The target is the UPF0270 protein VCM66_2532 from Vibrio cholerae serotype O1.

Target sequence: MIIPWQEIAPETLDNLIREFVLREGTDYGDIEVSLDEKIAQVRTQLQSGQAVIVYSELHETVDIKCHPF

Its site combines a helical face, carrying T12, N15, L16, R18 and E19, with strands carrying Y55, E60, T61 and V62 and the loop between them. The binder is a 93-residue minibinder.

Starting binder sequence: NPLPEKLRVVTIEVDNVTLKNVDRVLEDIYRELLRLAREVKPGESYVVIVFIIVGGKPFSFALMIRPGISEEELLEKFLRLRKKQKEAVKAAQ

Co-folded model of the target and the binder:
Amino acid sequence: MIIPWQEIAPETLDNLIREFVLREGTDYGDIEVSLDEKIAQVRTQLQSGQAVIVYSELHETVDIKCHPF
Amino acid sequence: NPLPEKLRVVTIEVDNVTLKNVDRVLEDIYRELLRLAREVKPGESYVVIVFIIVGGKPFSFALMIRPGISEEELLEKFLRLRKKQKEAVKAAQ
């Protein structure tokens, strides 16, 4: 199930993005990109529609998917 | 035409969760879930996103509350939430 990013309060959205970025860890190819820069990139992708927020009832999770469908 | 069931996103966020306070925090979260279950109306559902912040790191759990959810079903969802969030606190400590 896709949750519109606009339905999520700004502070909660920041926590969700930070959880997602920290869960994926740091790639060595992205060694020059800070945590804050990765968060900003994901936020921009959500706002542009390049990424979506997905709720899974089965897994009881909220995830971010880049390049949906 | 019939409209789809309305979905509402509700957030519960608790800062500074530790091994010392996690049981009280989880009890407070359960009380809030019970309140949401009483508030949900026919024709809508809540997706509840529960964040705890442990050592500055957010850990989420998400559950759906539908109209007419039984206390037993809600407790089952809460017990899964409790298990995952206590594991996150232990791993961070």
């Amino acid at each position: 199930m896709i949750i519109p990013w606009q339905e999520i309060a700004p502070e909660t959205l920041d926590n969700l993005i930070r959880e997602f970025v920290l869960r994926e860890g740091t790639d060595y190819g992205d060694i020059e990109v800070s945590l804050d820069e990765k968060i900003a990139q994901v936020r921009t992708q959500l706002q542009s529609g390049q990424a979506v927020i997905v709720y899974s009832e089965l897994h009881e999770t909220v995830d971010i998917k880049c390049h949906p469908f | 035409n019939p409209l789809p069931e309305k979905l509402r996103v509700v957030t519960i966020e608790v800062d500074n969760v530790t091994l010392k306070n996690v049981d009280r925090v989880l009890e407070d979260i359960y009380r809030e879930l019970l309140r949401l279950a009483r508030e949900v109306k026919p024709g809508e559902s809540y997706v509840v996103i529960v964040f705890i912040i442990v050592g500055g790191k957010p850990f989420s759990f998400a559950l759906m509350i539908r109209p007419g959810i039984s206390e037993e079903e809600l407790l089952e969802k809460f017990l899964r939430l409790r298990k995952k969030q206590k594991e996150a606190v232990k791993a961070a400590q």

The starting binder meets the site mainly through three strands. In the third, A62 forms a backbone-to-backbone hydrogen bond with target E60, while in the second, F51 rests on the target's helix. All structures and binding effects here are model predictions, so experiments might show something different. Mutation positions always refer to the binder, and the parent is the best design so far.

## Mutant 1

With F to N at position 61, predicted binding surpasses that of the starting design. In strand 3, the phenylalanine lies against target E60, whereas the asparagine only grazes it. Binder R80 also stops packing against E60. Less contact thus gives a better result, possibly because a charged carboxylate is more comfortable without a bulky nonpolar ring beside it. This mutant becomes the parent.

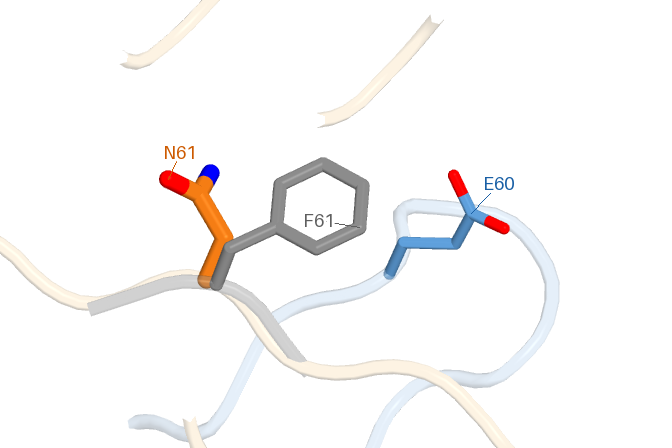
F to N at position 61, with the old side chain in gray, the new one in orange and target E60 in blue. Throughout, dashed lines are the polar contacts of just the one model drawn; only those that persist from model to model count as bonds in the text.

## Mutant 2

The bottom line on K to L at position 57, F to H at 59 and K to R at 84 is poorer predicted binding. In strand 3, L57 gives up most of the lysine's contact with target L22, and position 59 stays at the fringe of target E19. In helix 2, R84 trades a hydrogen bond to the backbone of target H59 for a salt bridge with target E60. Packing shifts elsewhere too, and no single mutation can be blamed. The parent stays.

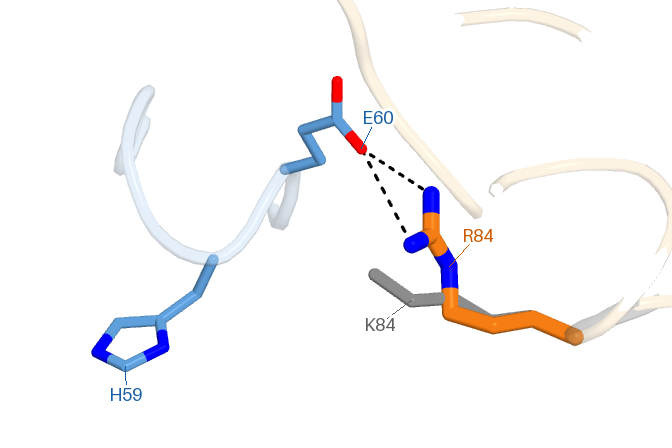
K to R at position 84, beside target H59 and E60.

## Mutant 3

Combining L to N at position 7, K to M at 57, M to V at 64 and R to N at 66 is predicted to weaken binding. N7 and M57 keep their respective contacts with target M1 and L22. V64 still touches target Y55 but loses its backbone hydrogen bond to it, and the neutral N66 cannot replace the loop's salt bridge with target E57. These polar losses are plausible causes, though neither is tested alone. None of the mutations is kept.

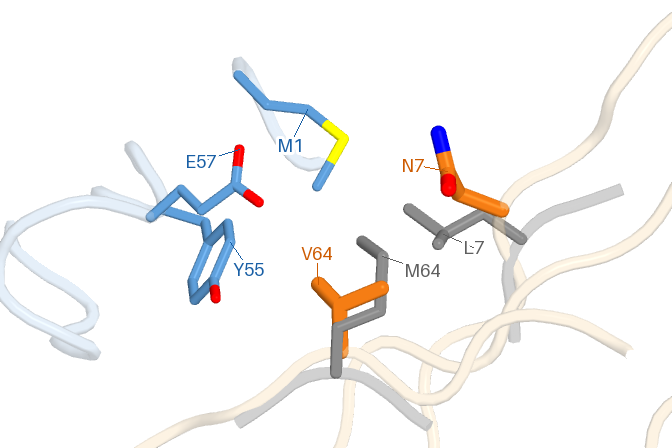
M to V at position 64 and L to N at 7, with target M1, Y55 and E57.

## Mutant 4

Changing F to M at position 51, S to K at 60 and L to F at 63 seems to hurt modelled binding. Positions 51 and 63 keep their partners. In strand 3, S60 hydrogen-bonds to target E19 through both backbone and side chain. K60 substitutes a salt bridge and reaches target L16 and V62, but brings its positive charge near target R23. Repulsion and lost hydrogen bonds may outweigh the gains, although the other mutations could contribute. The parent is unchanged.

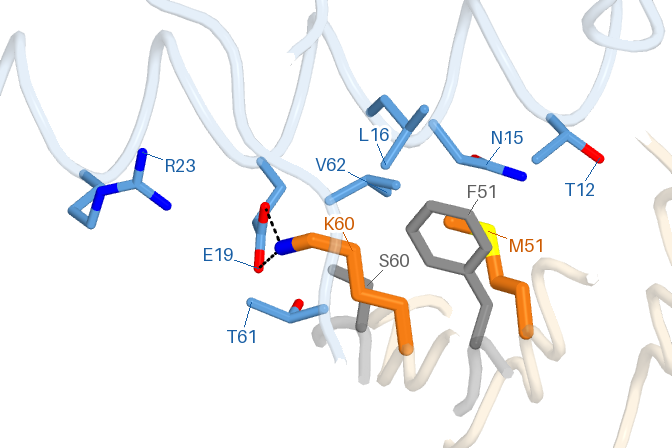
S to K at position 60 and F to M at 51, with target T12, N15, L16, E19, R23 and V62.

## Mutant 5

For T to A at position 11, the computed consequence for complex formation is essentially no difference. Alanine in strand 1 still sits against target T12 but has no hydroxyl to hydrogen-bond with it. Binder E13 picks up a hydrogen bond to T12, which may compensate. The parent keeps T11.

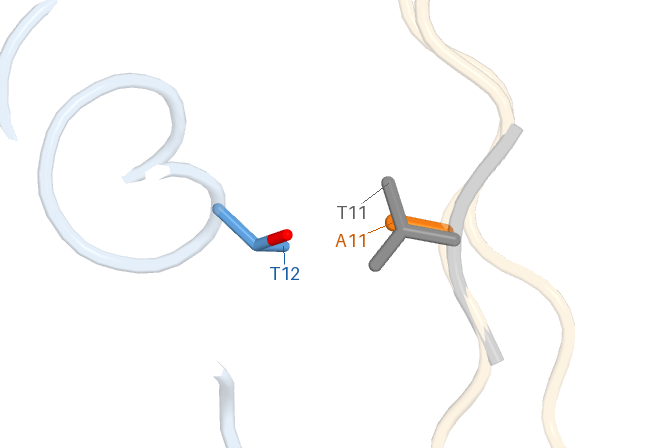
T to A at position 11, next to target T12.

## Mutant 6

The model suggests that F to H at position 59, R to K at 66 and E to K at 87 together leave recognition of the target about the same. Binder H59 remains marginal to target E19, and position 87 in helix 2 has no lasting contact either way. K66 keeps the positive charge but loses the salt bridge with target E57. New packing elsewhere, including binder I49 on target L16, may offset that loss. The parent stays.

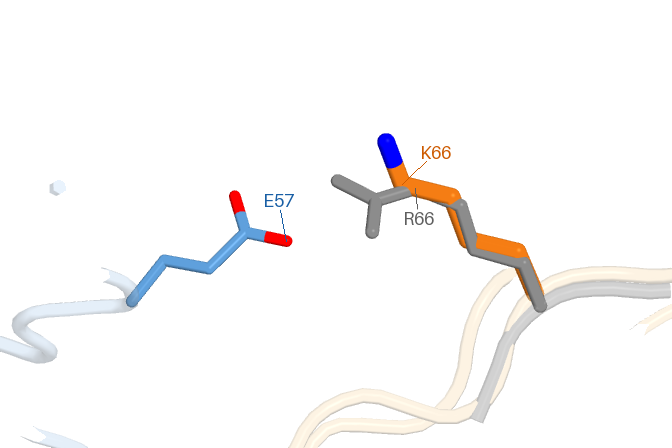
R to K at position 66, with target E57.

## Mutant 7

With A to R at position 62, predicted binding trails far behind the parent's. The alanine tucks against target Y55, T61 and V62 while its backbone pairs with target E60. With arginine, the binder cannot be placed reliably, so there are no new contacts to interpret. A long, charged side chain probably does not fit a space suited to a methyl group. A62 is retained.

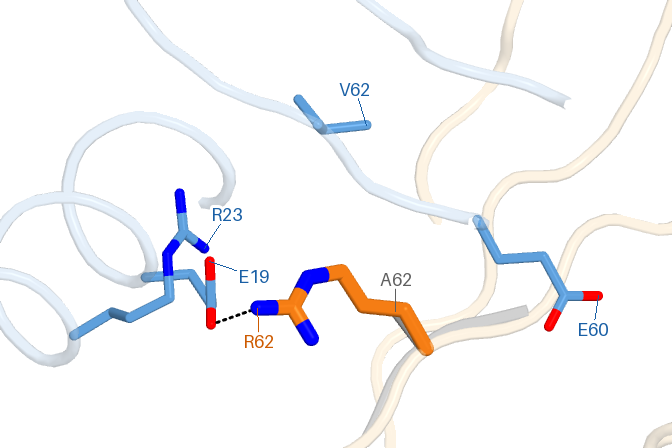
A to R at position 62, with the old binder laid onto the new pose near target E19, R23, E60 and V62.

## Mutant 8

For G to Y at position 56, the upshot is that predicted binding is largely unaffected. The loop glycine only brushes target R18. Tyrosine makes a backbone hydrogen bond to R18 and leans on target L22, but binder K57 loses its own packing on L22. This looks like an exchange of contacts with little net benefit, and the mutation is not kept.

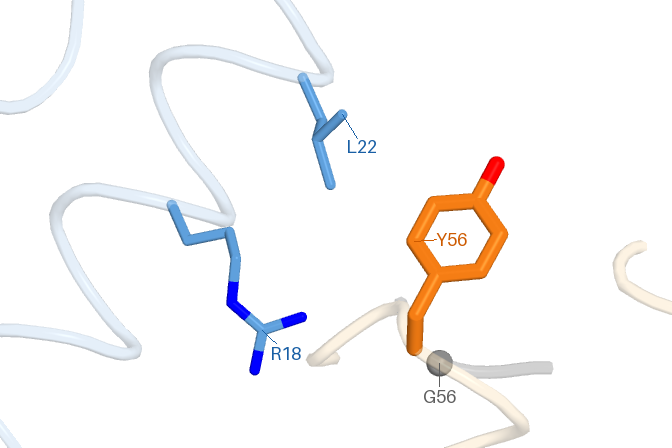
G to Y at position 56, near target R18 and L22.

## Mutant 9

A to Y at position 62 greatly weakens predicted binding. The tyrosine keeps alanine's packing partners, adds target L16 and E60, and hydrogen-bonds to target E19. However, the backbone pairing with target E60 disappears, as does the hydrogen bond from binder E13 to target N15. Taken with the arginine result, this suggests that bulk here disrupts the strand pairing, and that extra side-chain contacts cannot repay the cost. The parent stays.

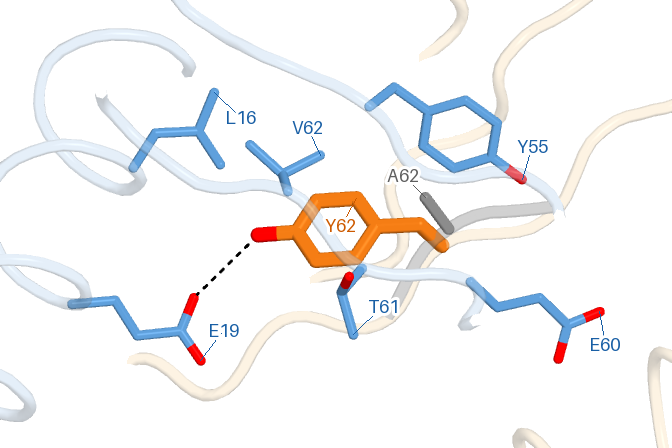
A to Y at position 62, among target L16, E19, Y55, E60, T61 and V62.

## Mutant 10

Changing L to P at position 3, V to I at 47, F to V at 51 and S to V at 60 seems to do little to modelled binding. Loop position 3 stays off the interface. In strand 2, the larger I47 reaches target I3 as well as Y55, while the smaller V51 keeps target N15 but releases T12 and L16. V60 loses the side-chain hydrogen bond to target E19, preserves the backbone one, and packs against target L16 and E19. Gains and losses may cancel. Nothing is carried forward.

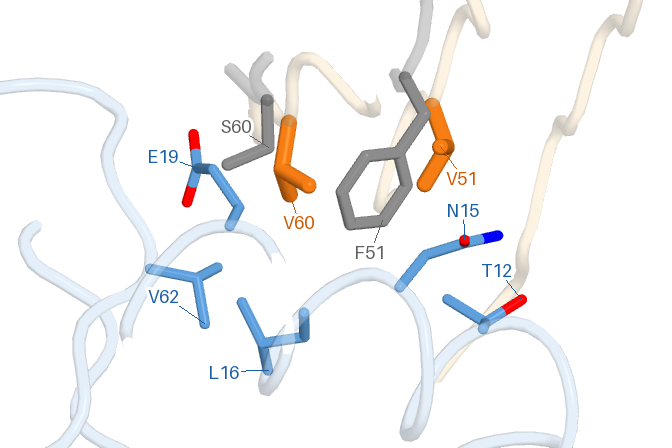
S to V at position 60 and F to V at 51, with target T12, N15, L16, E19 and V62.

## Mutant 11

For R to S at position 38, M to L at 64 and R to K at 66, the predicted effect on complex formation is a loss. Position 38 in helix 1 has no stable target contact, and L64 preserves methionine's interactions with target Y55. K66 again loses the salt bridge with target E57. Unlike in mutant 6, no new packing appears, and contacts with target T12, N15 and L22 are lost, which may explain the different result. The parent is unchanged.

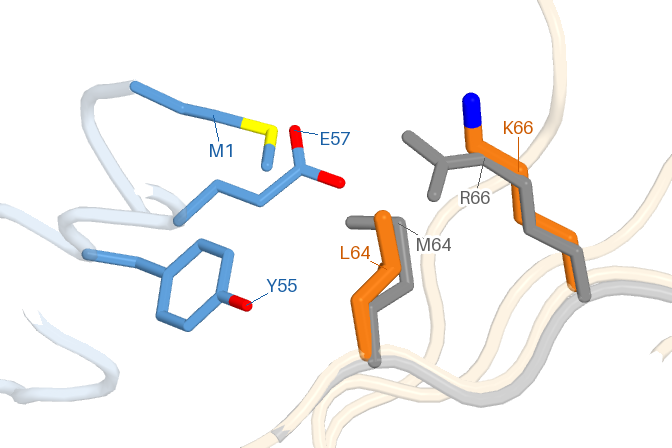
M to L at position 64 and R to K at 66, with target M1, Y55 and E57.

## Mutant 12

The model suggests that F to A at position 51 hinders recognition of the target. The ring spans target T12, N15 and L16, whereas alanine holds none of them. Binder I49 picks up T12 and L16, apparently without making up the difference. Methionine and valine both still reach N15, so a methyl group is probably too short here. The parent keeps F51.

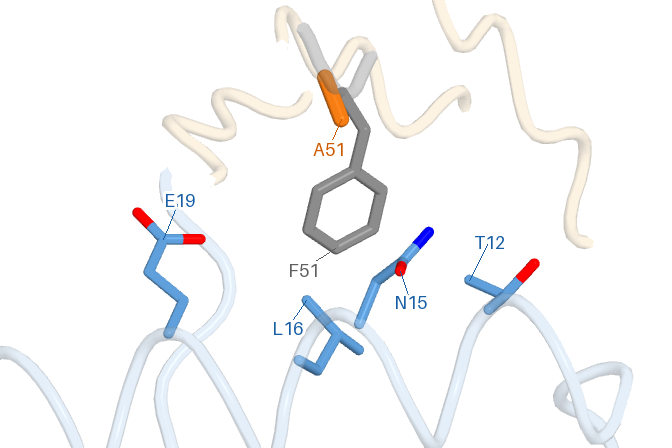
F to A at position 51, facing target T12, N15, L16 and E19.

## Mutant 13

With L to Y at position 3, T to N at 11 and G to D at 56, computed binding falls short of the parent's. Y3 makes no persistent contact, N11 preserves threonine's interactions with target T12, and D56 only skims target R18 and L22. These local contacts do not explain the decline. It may be indirect, since binder F51, K57 and P58 each lose some packing on the target's helix, although other contacts form. The parent stays.

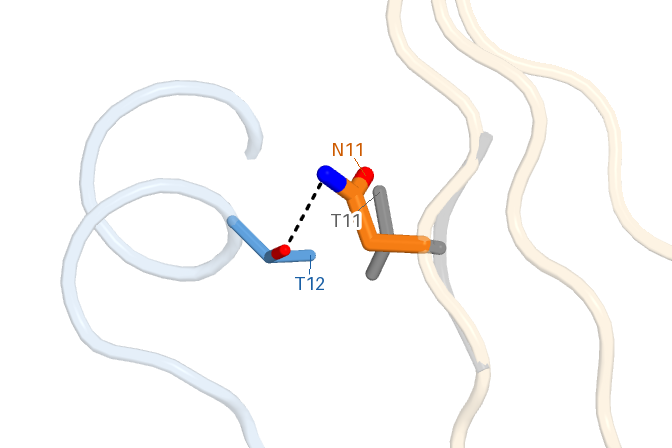
T to N at position 11, beside target T12.

## Mutant 14

The bottom line on E to Y at position 5, V to L at 47, K to L at 57 and K to R at 84 is slightly improved predicted binding. L47 extends the nonpolar contact from target Y55 to I3, and R84 swaps the backbone of target H59 for packing and a salt bridge with target E60. Y5 and L57 make only glancing contact with target M1 and L22, respectively, and binder L7 comes away from M1. The mutations at 57 and 84 also occur in the poorer mutant 2, so the benefit can only be assigned to the combination. This mutant becomes the parent.

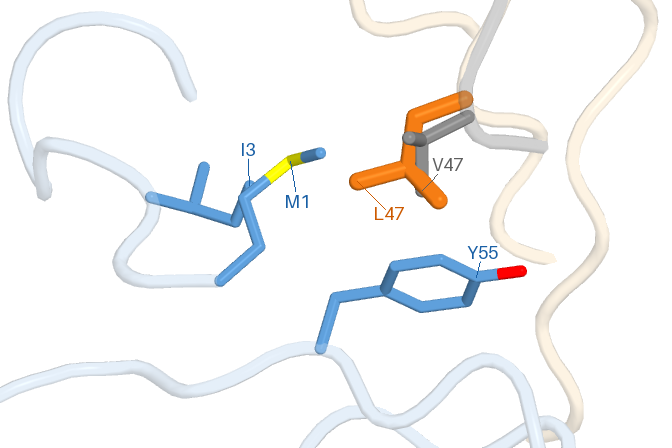
V to L at position 47, with target M1, I3 and Y55.

## Mutant 15

Combining L to P at position 3, F to V at 51 and F to H at 59 slightly improves predicted binding. Binder P3 stays clear of the target, and binder H59 hardly meets target E19. V51 keeps only target N15, while neighboring I49 gains target I8 and L16, perhaps taking over part of the ring's role. R84 exchanges its salt bridge for a hydrogen bond to the backbone of target H59. No mutation can be credited alone, and all are carried forward.

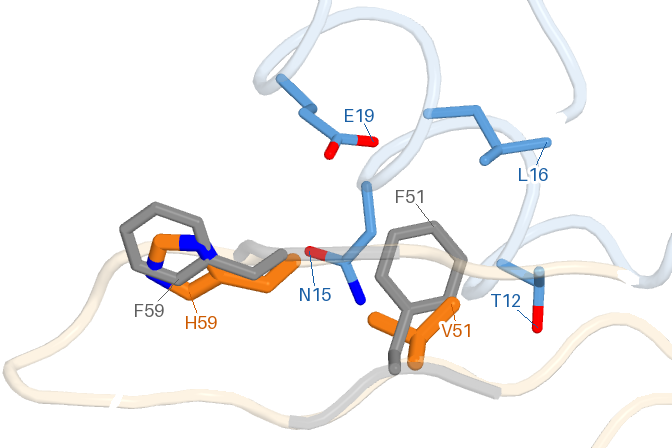
F to V at position 51 and F to H at 59, with target T12, N15, L16 and E19.

## The best design and what the target favors

Mutant 15, which also carries the mutations of mutants 1 and 14, ranks best. Its predicted binding is far better than the starting design's, and its interface is modelled with confidence.

Final binder sequence: NPPPYKLRVVTIEVDNVTLKNVDRVLEDIYRELLRLAREVKPGESYLVIVVIIVGGLPHSNALMIRPGISEEELLEKFLRLRKRQKEAVKAAQ

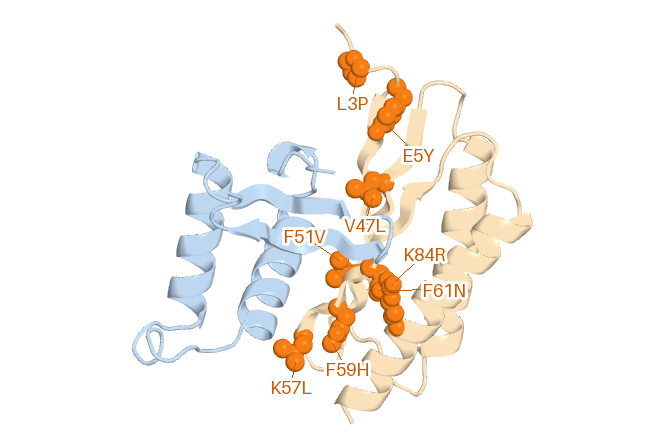
The final complex, with the target in pale blue, the binder in pale orange and the side chains that differ from the start as orange spheres.

The predictions favor a binder whose third strand pairs with the backbone of target E60. That calls for a small residue, alanine, at binder position 62, with asparagine preferred over phenylalanine at 61. Nonpolar side chains suit strand 2: L47 covers target I3 and Y55, I49 covers target I8, L16 and V62, and position 51 needs enough reach to meet target N15, for which valine suffices in this combination.

Around this core, the favored design keeps S60 hydrogen-bonded to target E19, M64 against target Y55, and arginines at 66 and 80 facing target E57 and E60. Binder positions 11 and 56 tolerate the single mutations tried. The predictions argue most strongly against bulk at 62, and also against alanine at 51. More tentatively, they disfavor a positive charge at 60, near target R23, and losing the salt bridge at 66 without compensating contacts.